# Editing a minibinder against the flagellar protein FliS

The target is the flagellar protein FliS from Alphaproteobacteria.

Target sequence: MNKYVGKQAYRNSAVSTPRIEDAHGAITVCLDTLLHNLKILADGPDQTSELYGKITSKCLTALYILQTSLDFEKGGVISDNLFKLYEYVKYQVLATSKKEAANLDQAIEVVTEITTTWRSIS

Starting binder: GPEEVEELLREAEEALENGEAVIAGAYFLLVENEADELAEDEEMRERAREVYARLIPYLDRAEKESPSPRIRREAAFAKEMVTQ

This is the structural model for those sequences.
Amino acid sequence: MNKYVGKQAYRNSAVSTPRIEDAHGAITVCLDTLLHNLKILADGPDQTSELYGKITSKCLTALYILQTSLDFEKGGVISDNLFKLYEYVKYQVLATSKKEAANLDQAIEVVTEITTTWRSIS
Amino acid sequence: GPEEVEELLREAEEALENGEAVIAGAYFLLVENEADELAEDEEMRERAREVYARLIPYLDRAEKESPSPRIRREAAFAKEMVTQ
């Protein structure tokens, strides 16, 4: 049986949903969601739209899951640093919503590096 | 589509039943991604909110067990923002 044709990837209900089998996959989904929506925010969407609120909400929810999933006992300084980086990203999202100075390009760069590193240790 | 959102919600609910809060959270984010296509479907939005509400206690436990009081406070604040 071909692994990439596995039953999870081709559910018979005609729904092609990603299968999340472990914490590594779950964190990957959170990072991908955060990065995708940060890029949309950086494009400057209409802040009066309902879409804007949803984009912001997805960023903040992903960050919440990412921060609460950190293991500070086992990760030590690495987990401390990741928390601070996620705090930085959260600040840029909130500042954008308040129409304050923000550096979403830097936030995107930070999350891109985290995401790339995370995927490399699978 | 509505069938995809329903499947993602079922996966999130199954993960919660298995005590896999982070996996359930990830499925919830996937629901949010698909729910944008169903902006007029109030019933599906309410289901998604209900799934998230069931997720909160598991995330709250992780927040309270964090070794840093600052991290615990910040996680509680972020949780409140999402529930609005």
């Amino acid at each position: 049986m071909n692994k990439y044709v596995g039953k999870q990837a081709y559910r018979n209900s005609a729904v092609s949903t990603p299968r999340i089998e472990d914490a590594h996959g779950a964190i990957t989904v959170c990072l991908d969601t955060l990065l995708h929506n940060l890029k949309i925010l950086a494009d400057g969407p209409d802040q009066t739209s309902e879409l804007y609120g949803k984009i912001t909400s997805k960023c903040l929810t992903a960050l919440y899951i990412l921060q609460t999933s950190l293991d500070f006992e086992k990760g030590g300084v690495i987990s401390d640093n990741l928390f601070k980086l996620y705090e930085y990203v959260k600040y840029q999202v909130l500042a954008t919503s308040k129409k304050e100075a923000a550096n979403l390009d830097q936030a995107i760069e930070v999350v891109t590096e985290i995401t790339t590193t995370w995927r490399s240790i699978s | 589509g509505p069938e995809e959102v329903e499947e993602l919600l079922r996966e999130a609910e199954e993960a919660l039943e298995n005590g896999e809060a982070v996996i359930a959270g990830a499925y919830f984010l996937l629901v949010e991604n698909e729910a944008d296509e169903l902006a007029e479907d109030e019933e599906m939005r309410e289901r998604a909110r209900e799934v998230y509400a069931r997720l909160i206690p598991y995330l709250d436990r992780a927040e309270k067990e964090s070794p840093s009081p600052r991290i615990r406070r910040e996680a509680a604040f972020a949780k409140e923002m999402v529930t609005q």

All structures and binding effects here are computed, and only experiments could confirm them.

## Step 1: Glu32 to Thr

Problem: Could Glu32 to Thr cost the binder some of its grip on the target?

Solution: No, the predicted grip tightens greatly, making this the best design so far. Glu32, on the binder's second helix, lies against target Lys58, which the shorter Thr only grazes. The binder shifts, its Asn33 hydrogen-bonds to that lysine, and its Tyr52 meets target Lys54. The smaller side chain may allow a better seating.

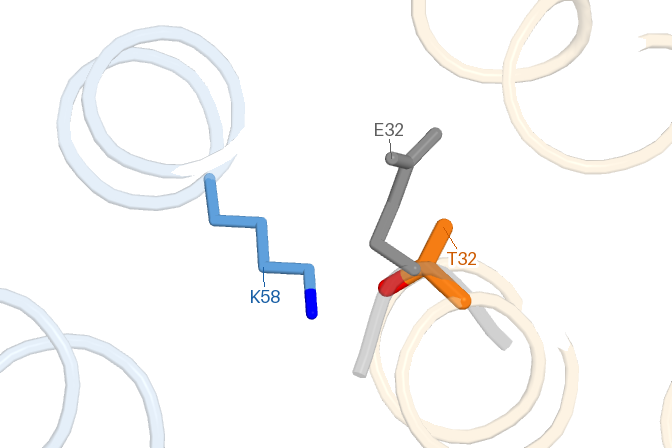
Glu32 to Thr beside target Lys58, with the old side chain gray, the new one orange and target residues blue. Each close-up shows one of several predicted models, with close polar atoms joined by dashes; the description keeps to bonds found in a majority of the models.

## Step 2: Leu59 to Ala, Gln84 to Arg

Problem: Assess whether this variant is likely to gain or lose affinity for the target.

Solution: It is predicted to lose a great deal, and both edits are dropped. Leu59, on the binder's third helix, rests on target Ser57, while Ala makes no lasting contact. Terminal position 84 is free either way. The binder moves, and its Tyr52 leaves target Lys58. Lost leucine bulk is a plausible cause, though it is not tested alone.

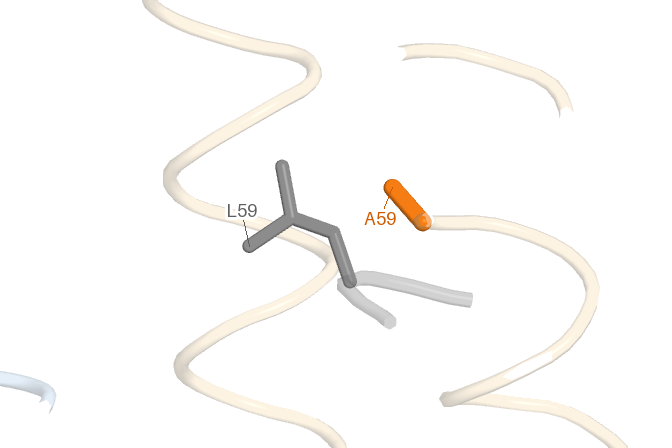
Leu59 to Ala, with the old binder laid onto the new pose and no target residue near enough to draw.

## Step 3: Thr32 to Glu, Glu42 to Ala, Tyr58 to Leu

Problem: Gain, loss or no change from these edits?

Solution: A predicted loss, so Thr32 stays. The binder's Tyr58 spreads its ring over target Thr61, Tyr64 and Ile65, and Leu holds none of them. Glu32 returns to target Lys58, position 42 makes no contact, and the pose shifts. Either losing the ring or undoing step 1 could be responsible.

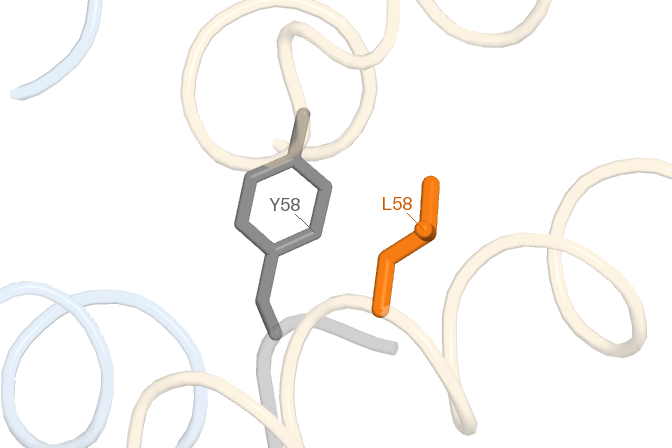
Tyr58 to Leu, with the old binder laid onto the new pose and no target residue within drawing range.

## Step 4: Leu30 to Gln, Glu34 to Ala, Glu43 to Asp

Problem: Does this variant hold on to the target more tightly?

Solution: The prediction says yes, and it becomes the best design so far. The binder's Leu30 touches target Pro18, Ile20 and Val29, whereas Gln keeps only Val29. Positions 34 and 43 make no steady contact. As the binder shifts, its Val22 settles on target Ala23, Ala26 and Ile27. This new hydrophobic packing may outweigh what is lost.

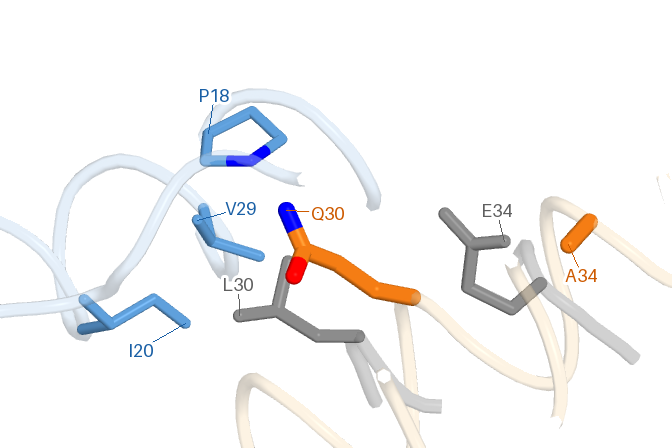
Leu30 to Gln and Glu34 to Ala, with target Pro18, Ile20 and Val29.

## Step 5: Arg49 to Leu, Tyr52 to Leu, Phe77 to Ile

Problem: What happens to binding in this variant?

Solution: It likely falls sharply, and the edits are discarded. Beforehand, the binder's Arg49 forms a salt bridge with target Glu50, Tyr52 lies on target Lys54, and Phe77 covers target Leu60, Thr61 and Tyr64. The variant cannot be placed reliably. Aliphatic side chains probably replace the charge and the broad rings poorly, but their effects cannot be separated.

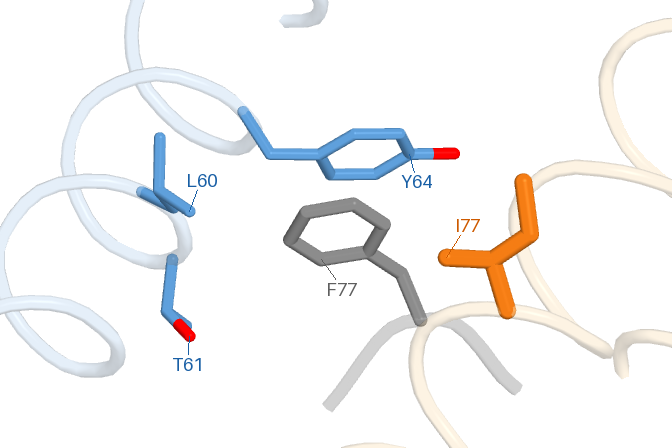
Phe77 to Ile near target Leu60, Thr61 and Tyr64, with the variant laid onto the earlier pose.

## Step 6: Val22 to Phe, Gln30 to Met

Problem: Do these edits compromise recognition of the target?

Solution: Yes, predicted recognition suffers, and neither is kept. The binder's Phe22 retains the valine's partners and adds target Ile65 and Ser69, while Met30 adds target Ile20. But the binder shifts, and its Asn33 loses a hydrogen bond to target Thr33. Extra bulk may win local contacts at the expense of the wider fit.

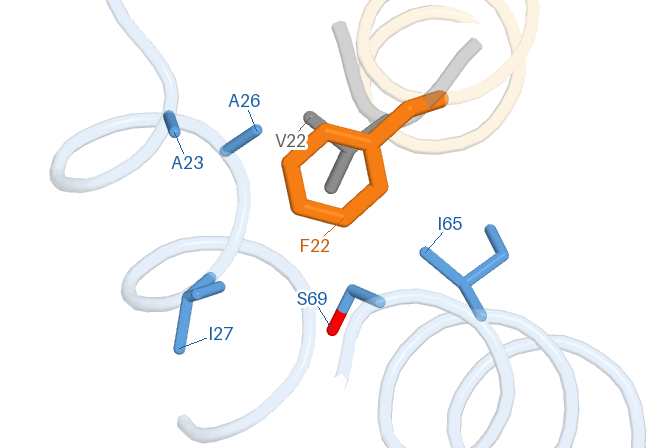
Val22 to Phe among target Ala23, Ala26, Ile27, Ile65 and Ser69.

## Step 7: Glu11 to Phe

Problem: Could Glu11 to Phe weaken the binder's grip?

Solution: Yes, the modelled grip loosens greatly, and Glu11 stays. On the binder's first helix, it forms a salt bridge with target Arg19. Phe lies against target Thr17 and Arg19 but cannot pair with the charge. The binder also moves, pulling its Val22 off target Ala23, Ala26 and Ile27, which may account for much of the loss.

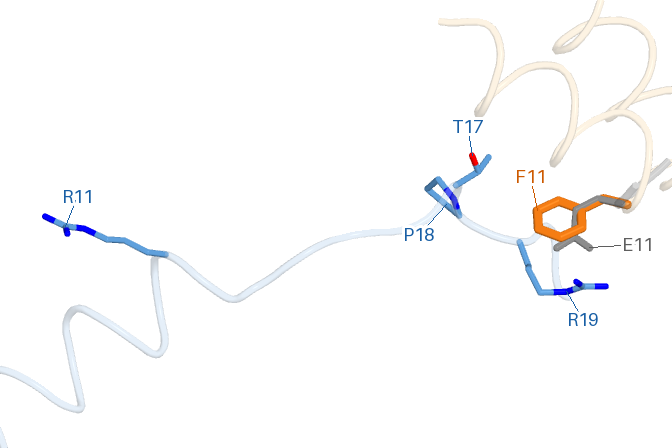
Glu11 to Phe beside target Arg11, Thr17, Pro18 and Arg19.

## Step 8: Glu4 to Asp, Gly25 to Pro, Phe28 to His

Problem: Assess whether this variant is likely to gain or lose affinity.

Solution: A large loss is predicted, so it is set aside. The binder's Asp4 gives up a faint touch on target Thr17, and His28 meets target Thr61 as Phe does. Pro25 presses on target Ile65, which Gly only skims, and the binder's Val22 loses its hydrophobic patch. Proline is the natural suspect, since it disrupts a helix's backbone hydrogen bonding.

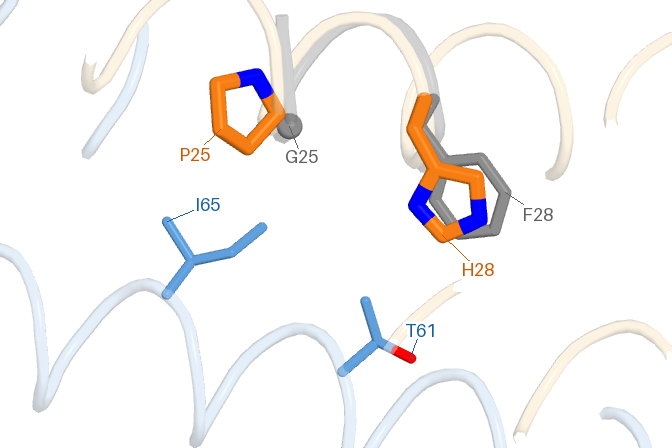
Phe28 to His and Gly25 to Pro, with target Thr61 and Ile65.

## Step 9: Glu11 to Asp, Glu14 to Ala, Tyr27 to His

Problem: Gain, loss or no change from this combination?

Solution: A large predicted loss, and nothing is carried forward. The binder's Asp11 keeps the salt bridge to target Arg19, while Ala14 loses a light touch there. His27 still contacts target Ile20 but lacks the tyrosine's hydrogen bond to its backbone. The pose shifts, perhaps because of the shorter acid or the smaller, more polar ring.

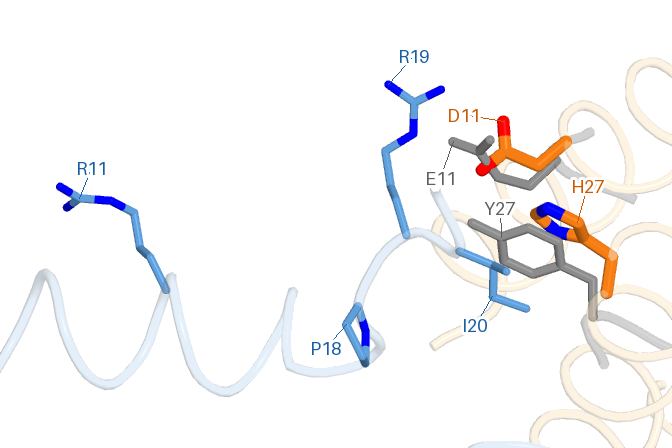
Tyr27 to His and Glu11 to Asp, with target Arg11, Pro18, Arg19 and Ile20.

## Step 10: Ala12 to Phe, Val31 to Ile

Problem: Does this variant hold the target more tightly?

Solution: Seemingly yes, by prediction, and it is now the best design so far. Neither binder position has a lasting target contact, before or after. The binder's Glu11 gains packing against target Arg19, while its Met81 loses a hydrogen bond to target Ser57. These contacts do not explain the gain, though larger side chains might steady the binder's own helices.

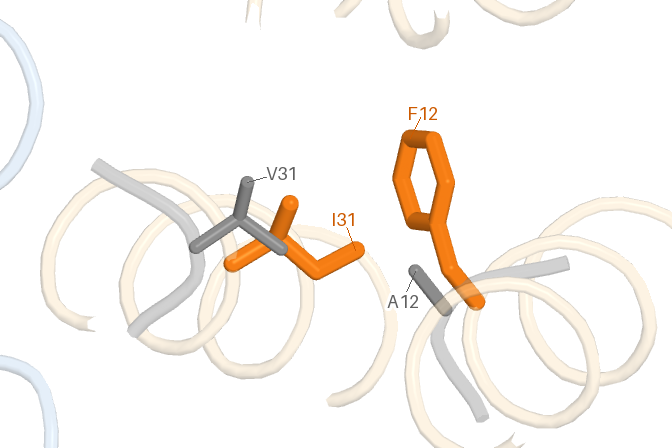
Ala12 to Phe and Val31 to Ile, with no target residue near enough to draw.

## Step 11: Tyr27 to Phe, Phe28 to His, Arg70 to Lys

Problem: What happens to binding with these edits?

Solution: It likely goes up, and this becomes the best design so far. The binder's Phe27 stays on target Ile20 without the hydrogen bond, so that bond seems dispensable. His28 only brushes target Thr61. Lys70, on the fourth helix, keeps the arginine's hydrogen bond to the backbone of target Thr68 and also nestles against that residue. Binder Arg49 and Met81 regain their links to target Glu50 and Ser57. No single edit can be credited.

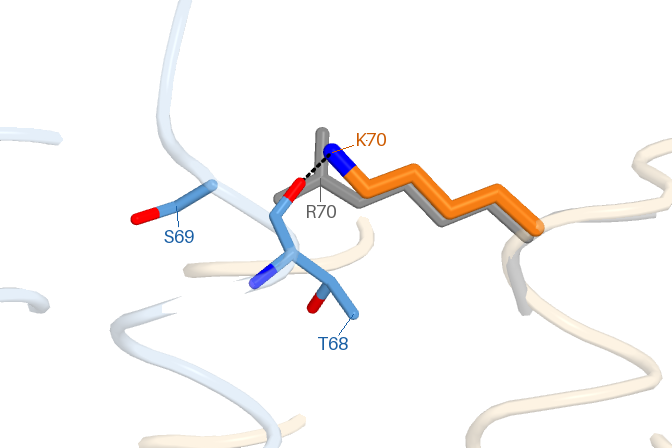
Arg70 to Lys beside target Thr68 and Ser69.

## Step 12: Gln30 to Ser, Tyr58 to Phe

Problem: Do these edits compromise recognition of the target?

Solution: No, predicted recognition is about the same, and the best design so far stands. The binder's Gln30 rests on target Ile20 and Val29, which Ser hardly reaches. Binder position 58 now has no steady contact with either ring. Close packing at position 30 appears optional.

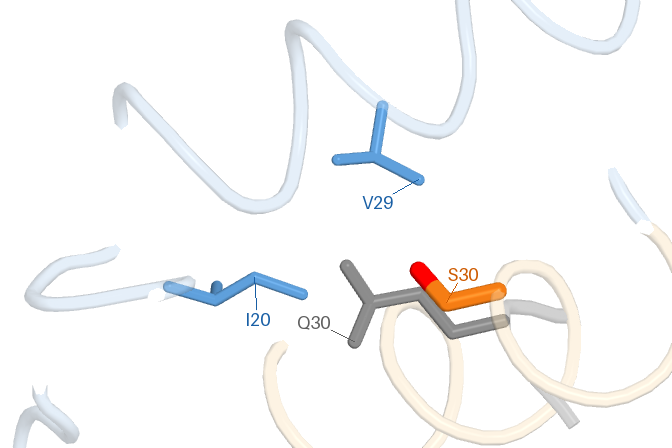
Gln30 to Ser beside target Ile20 and Val29.

## Step 13: Gln30 to Trp, Thr32 to Glu, Glu74 to Ser

Problem: Could these edits cost the binder some of its grip?

Solution: Yes, the predicted grip loosens severely, and they are rejected. No dependable complex emerges, so new contacts are unknown. Trp30 may crowd target Ile20 and Val29, Glu32 again reverses step 1, and Ser74 is probably too short to lie on target Tyr64 as Glu does.

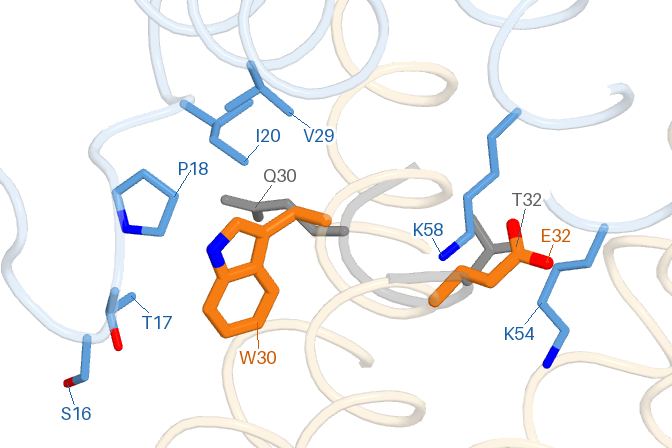
Gln30 to Trp and Thr32 to Glu, with target residues including Ile20, Val29 and Lys58.

## Step 14: Ile23 to Thr, Ala26 to Arg, Arg73 to Glu

Problem: Assess whether affinity is likely to rise or fall in this variant.

Solution: It is expected to fall steeply, so the edits are dropped. Beforehand, the binder's Ile23 contacts target Ile20 and Asp22, and its Arg73 grazes target Tyr64. Its Ala26 fits against target Ile20, Ala26 and Val29. The variant's placement is uncertain, but a long, charged arginine seems ill suited to that snug hydrophobic spot.

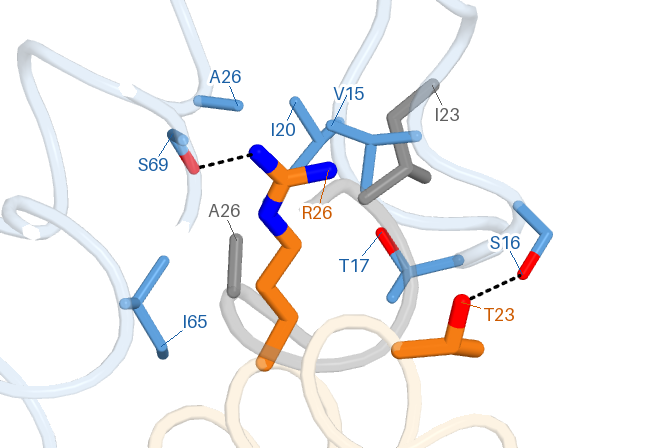
Ala26 to Arg and Ile23 to Thr, with target residues including Ile20, Ala26 and Ile65.

## Step 15: Glu7 to Lys

Problem: Gain, loss or no change from Glu7 to Lys?

Solution: No real change is predicted, and Glu7 remains. It has no steady partner, while Lys brings a positive charge near target Arg19. Any repulsion seems small, perhaps because the flexible side chain can turn toward water.

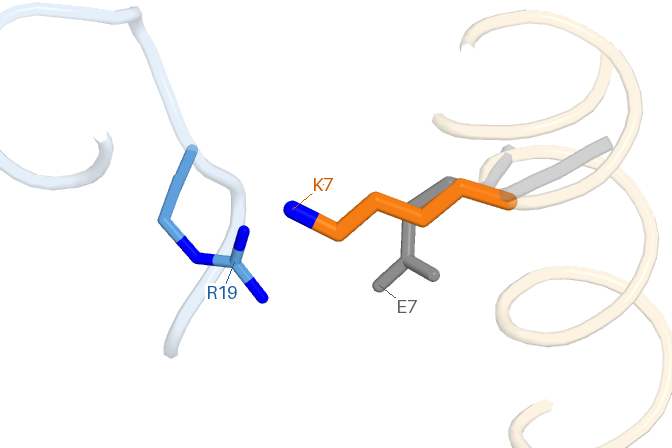
Glu7 to Lys near target Arg19.

## Step 16: Leu8 to Gln, Val22 to Asp, Asp36 to Ser

Problem: Does this variant hold on more tightly?

Solution: Seemingly not; its predicted grip is far weaker, and it is discarded. The binder's Leu8 has no lasting contact, but Val22 sits among target Ala23, Ala26, Ile27, Ile65 and Ser69, and Asp36 pairs with target Lys58. No trustworthy pose is found. Burying a charge at position 22 and removing the salt bridge could both hurt.

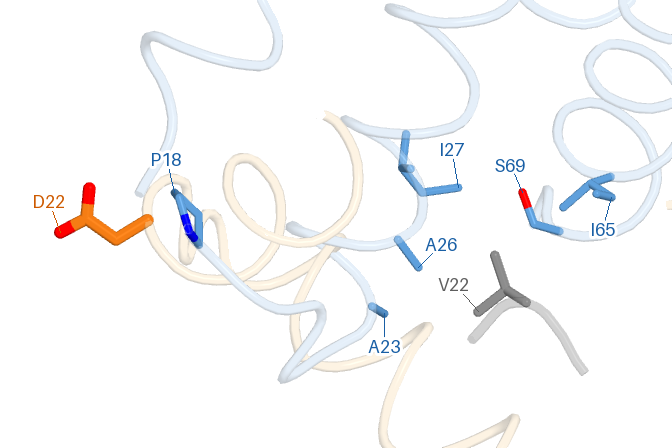
Val22 to Asp near target Ala23, Ala26, Ile27 and Ile65, with the variant laid onto the earlier pose.

## Step 17: Glu3 to Tyr, His28 to Leu, Asn33 to Gln

Problem: What happens to binding in this variant?

Solution: It likely stays put, so the edits are not adopted. Binder position 3 remains free, and position 28 still only skims target Thr61. The longer Gln33 keeps the hydrogen bond to target Lys58 and trades target Thr33 for Asn37. Either amide seems to suit this polar patch.

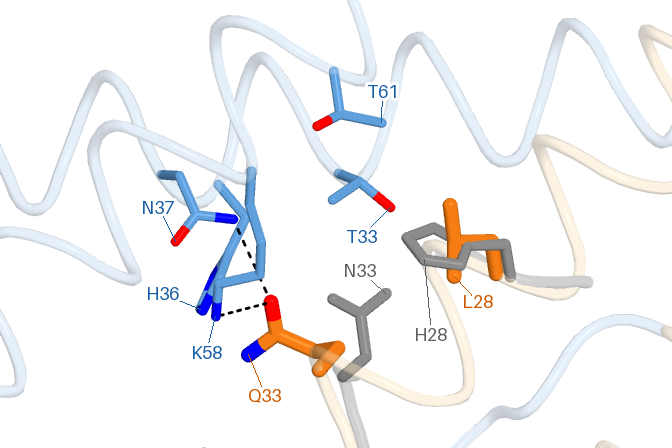
Asn33 to Gln and His28 to Leu, with target Thr33, His36, Asn37, Lys58 and Thr61.

## Step 18: Glu3 to Asp, Ile23 to Val, Phe27 to Tyr

Problem: Do these edits compromise recognition of the target?

Solution: No, predicted recognition is essentially unaffected, and the best design so far is retained. Binder position 3 stays free. Val23 leaves target Ile20 and Asp22 to graze target Ala26, and Tyr27 leaves target Ile20 to brush Arg19. The lost contacts do not explain the even result, though this target loop may tolerate several arrangements.

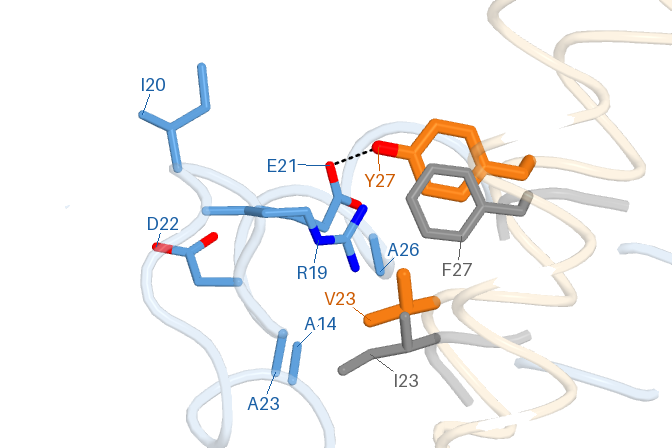
Ile23 to Val and Phe27 to Tyr, with target residues including Arg19, Ile20, Asp22 and Ala26.

## The resulting design

The best design overall comes from step 11 and also carries the edits of steps 1, 4 and 10. It is predicted to bind far better than the starting binder, with a confidently modelled interface.

Final binder: GPEEVEELLREFEEALENGEAVIAGAFHLQITNAADELAEDEDMRERAREVYARLIPYLDRAEKESPSPKIRREAAFAKEMVTQ

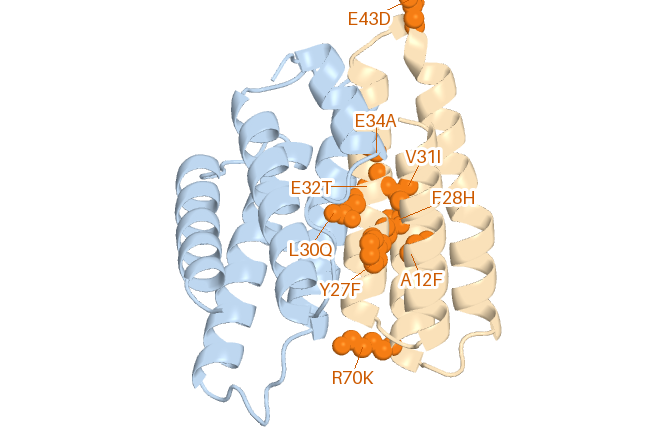
The final complex, with the target pale blue, the binder pale orange and side chains that differ from the start as orange spheres.

## What this target wants

The predictions favor a compact hydrophobic face on the binder's second helix. Val22 and a small Ala26 fit around target Ala26, while Leu29 meets target Cys30, Thr33, Thr61, Ala62 and Ile65. Ile23 and Phe27 cover target Ile20 with some freedom, and position 30 accepts Gln or Ser. On the fourth helix, aromatic Phe77, Met81 and Glu74 cover the target surface from Ser57 to Tyr64, with Lys70 at target Thr68.

Around this core, they favor complementary polar groups: an amide at binder position 33 and Asp36 for target Lys58, Arg49 for target Glu50, and Glu11 toward target Arg19. Tyr52 supplies a ring for target Lys54, and Thr is preferred to Glu at binder position 32.

They argue against Phe at binder position 11. With less certainty, because these edits come in groups, they also disfavor charge at 22 or 26, large side chains at 22 or 30, proline at 25, Ala at 59, and removing Arg49 along with the rings at 52 and 77.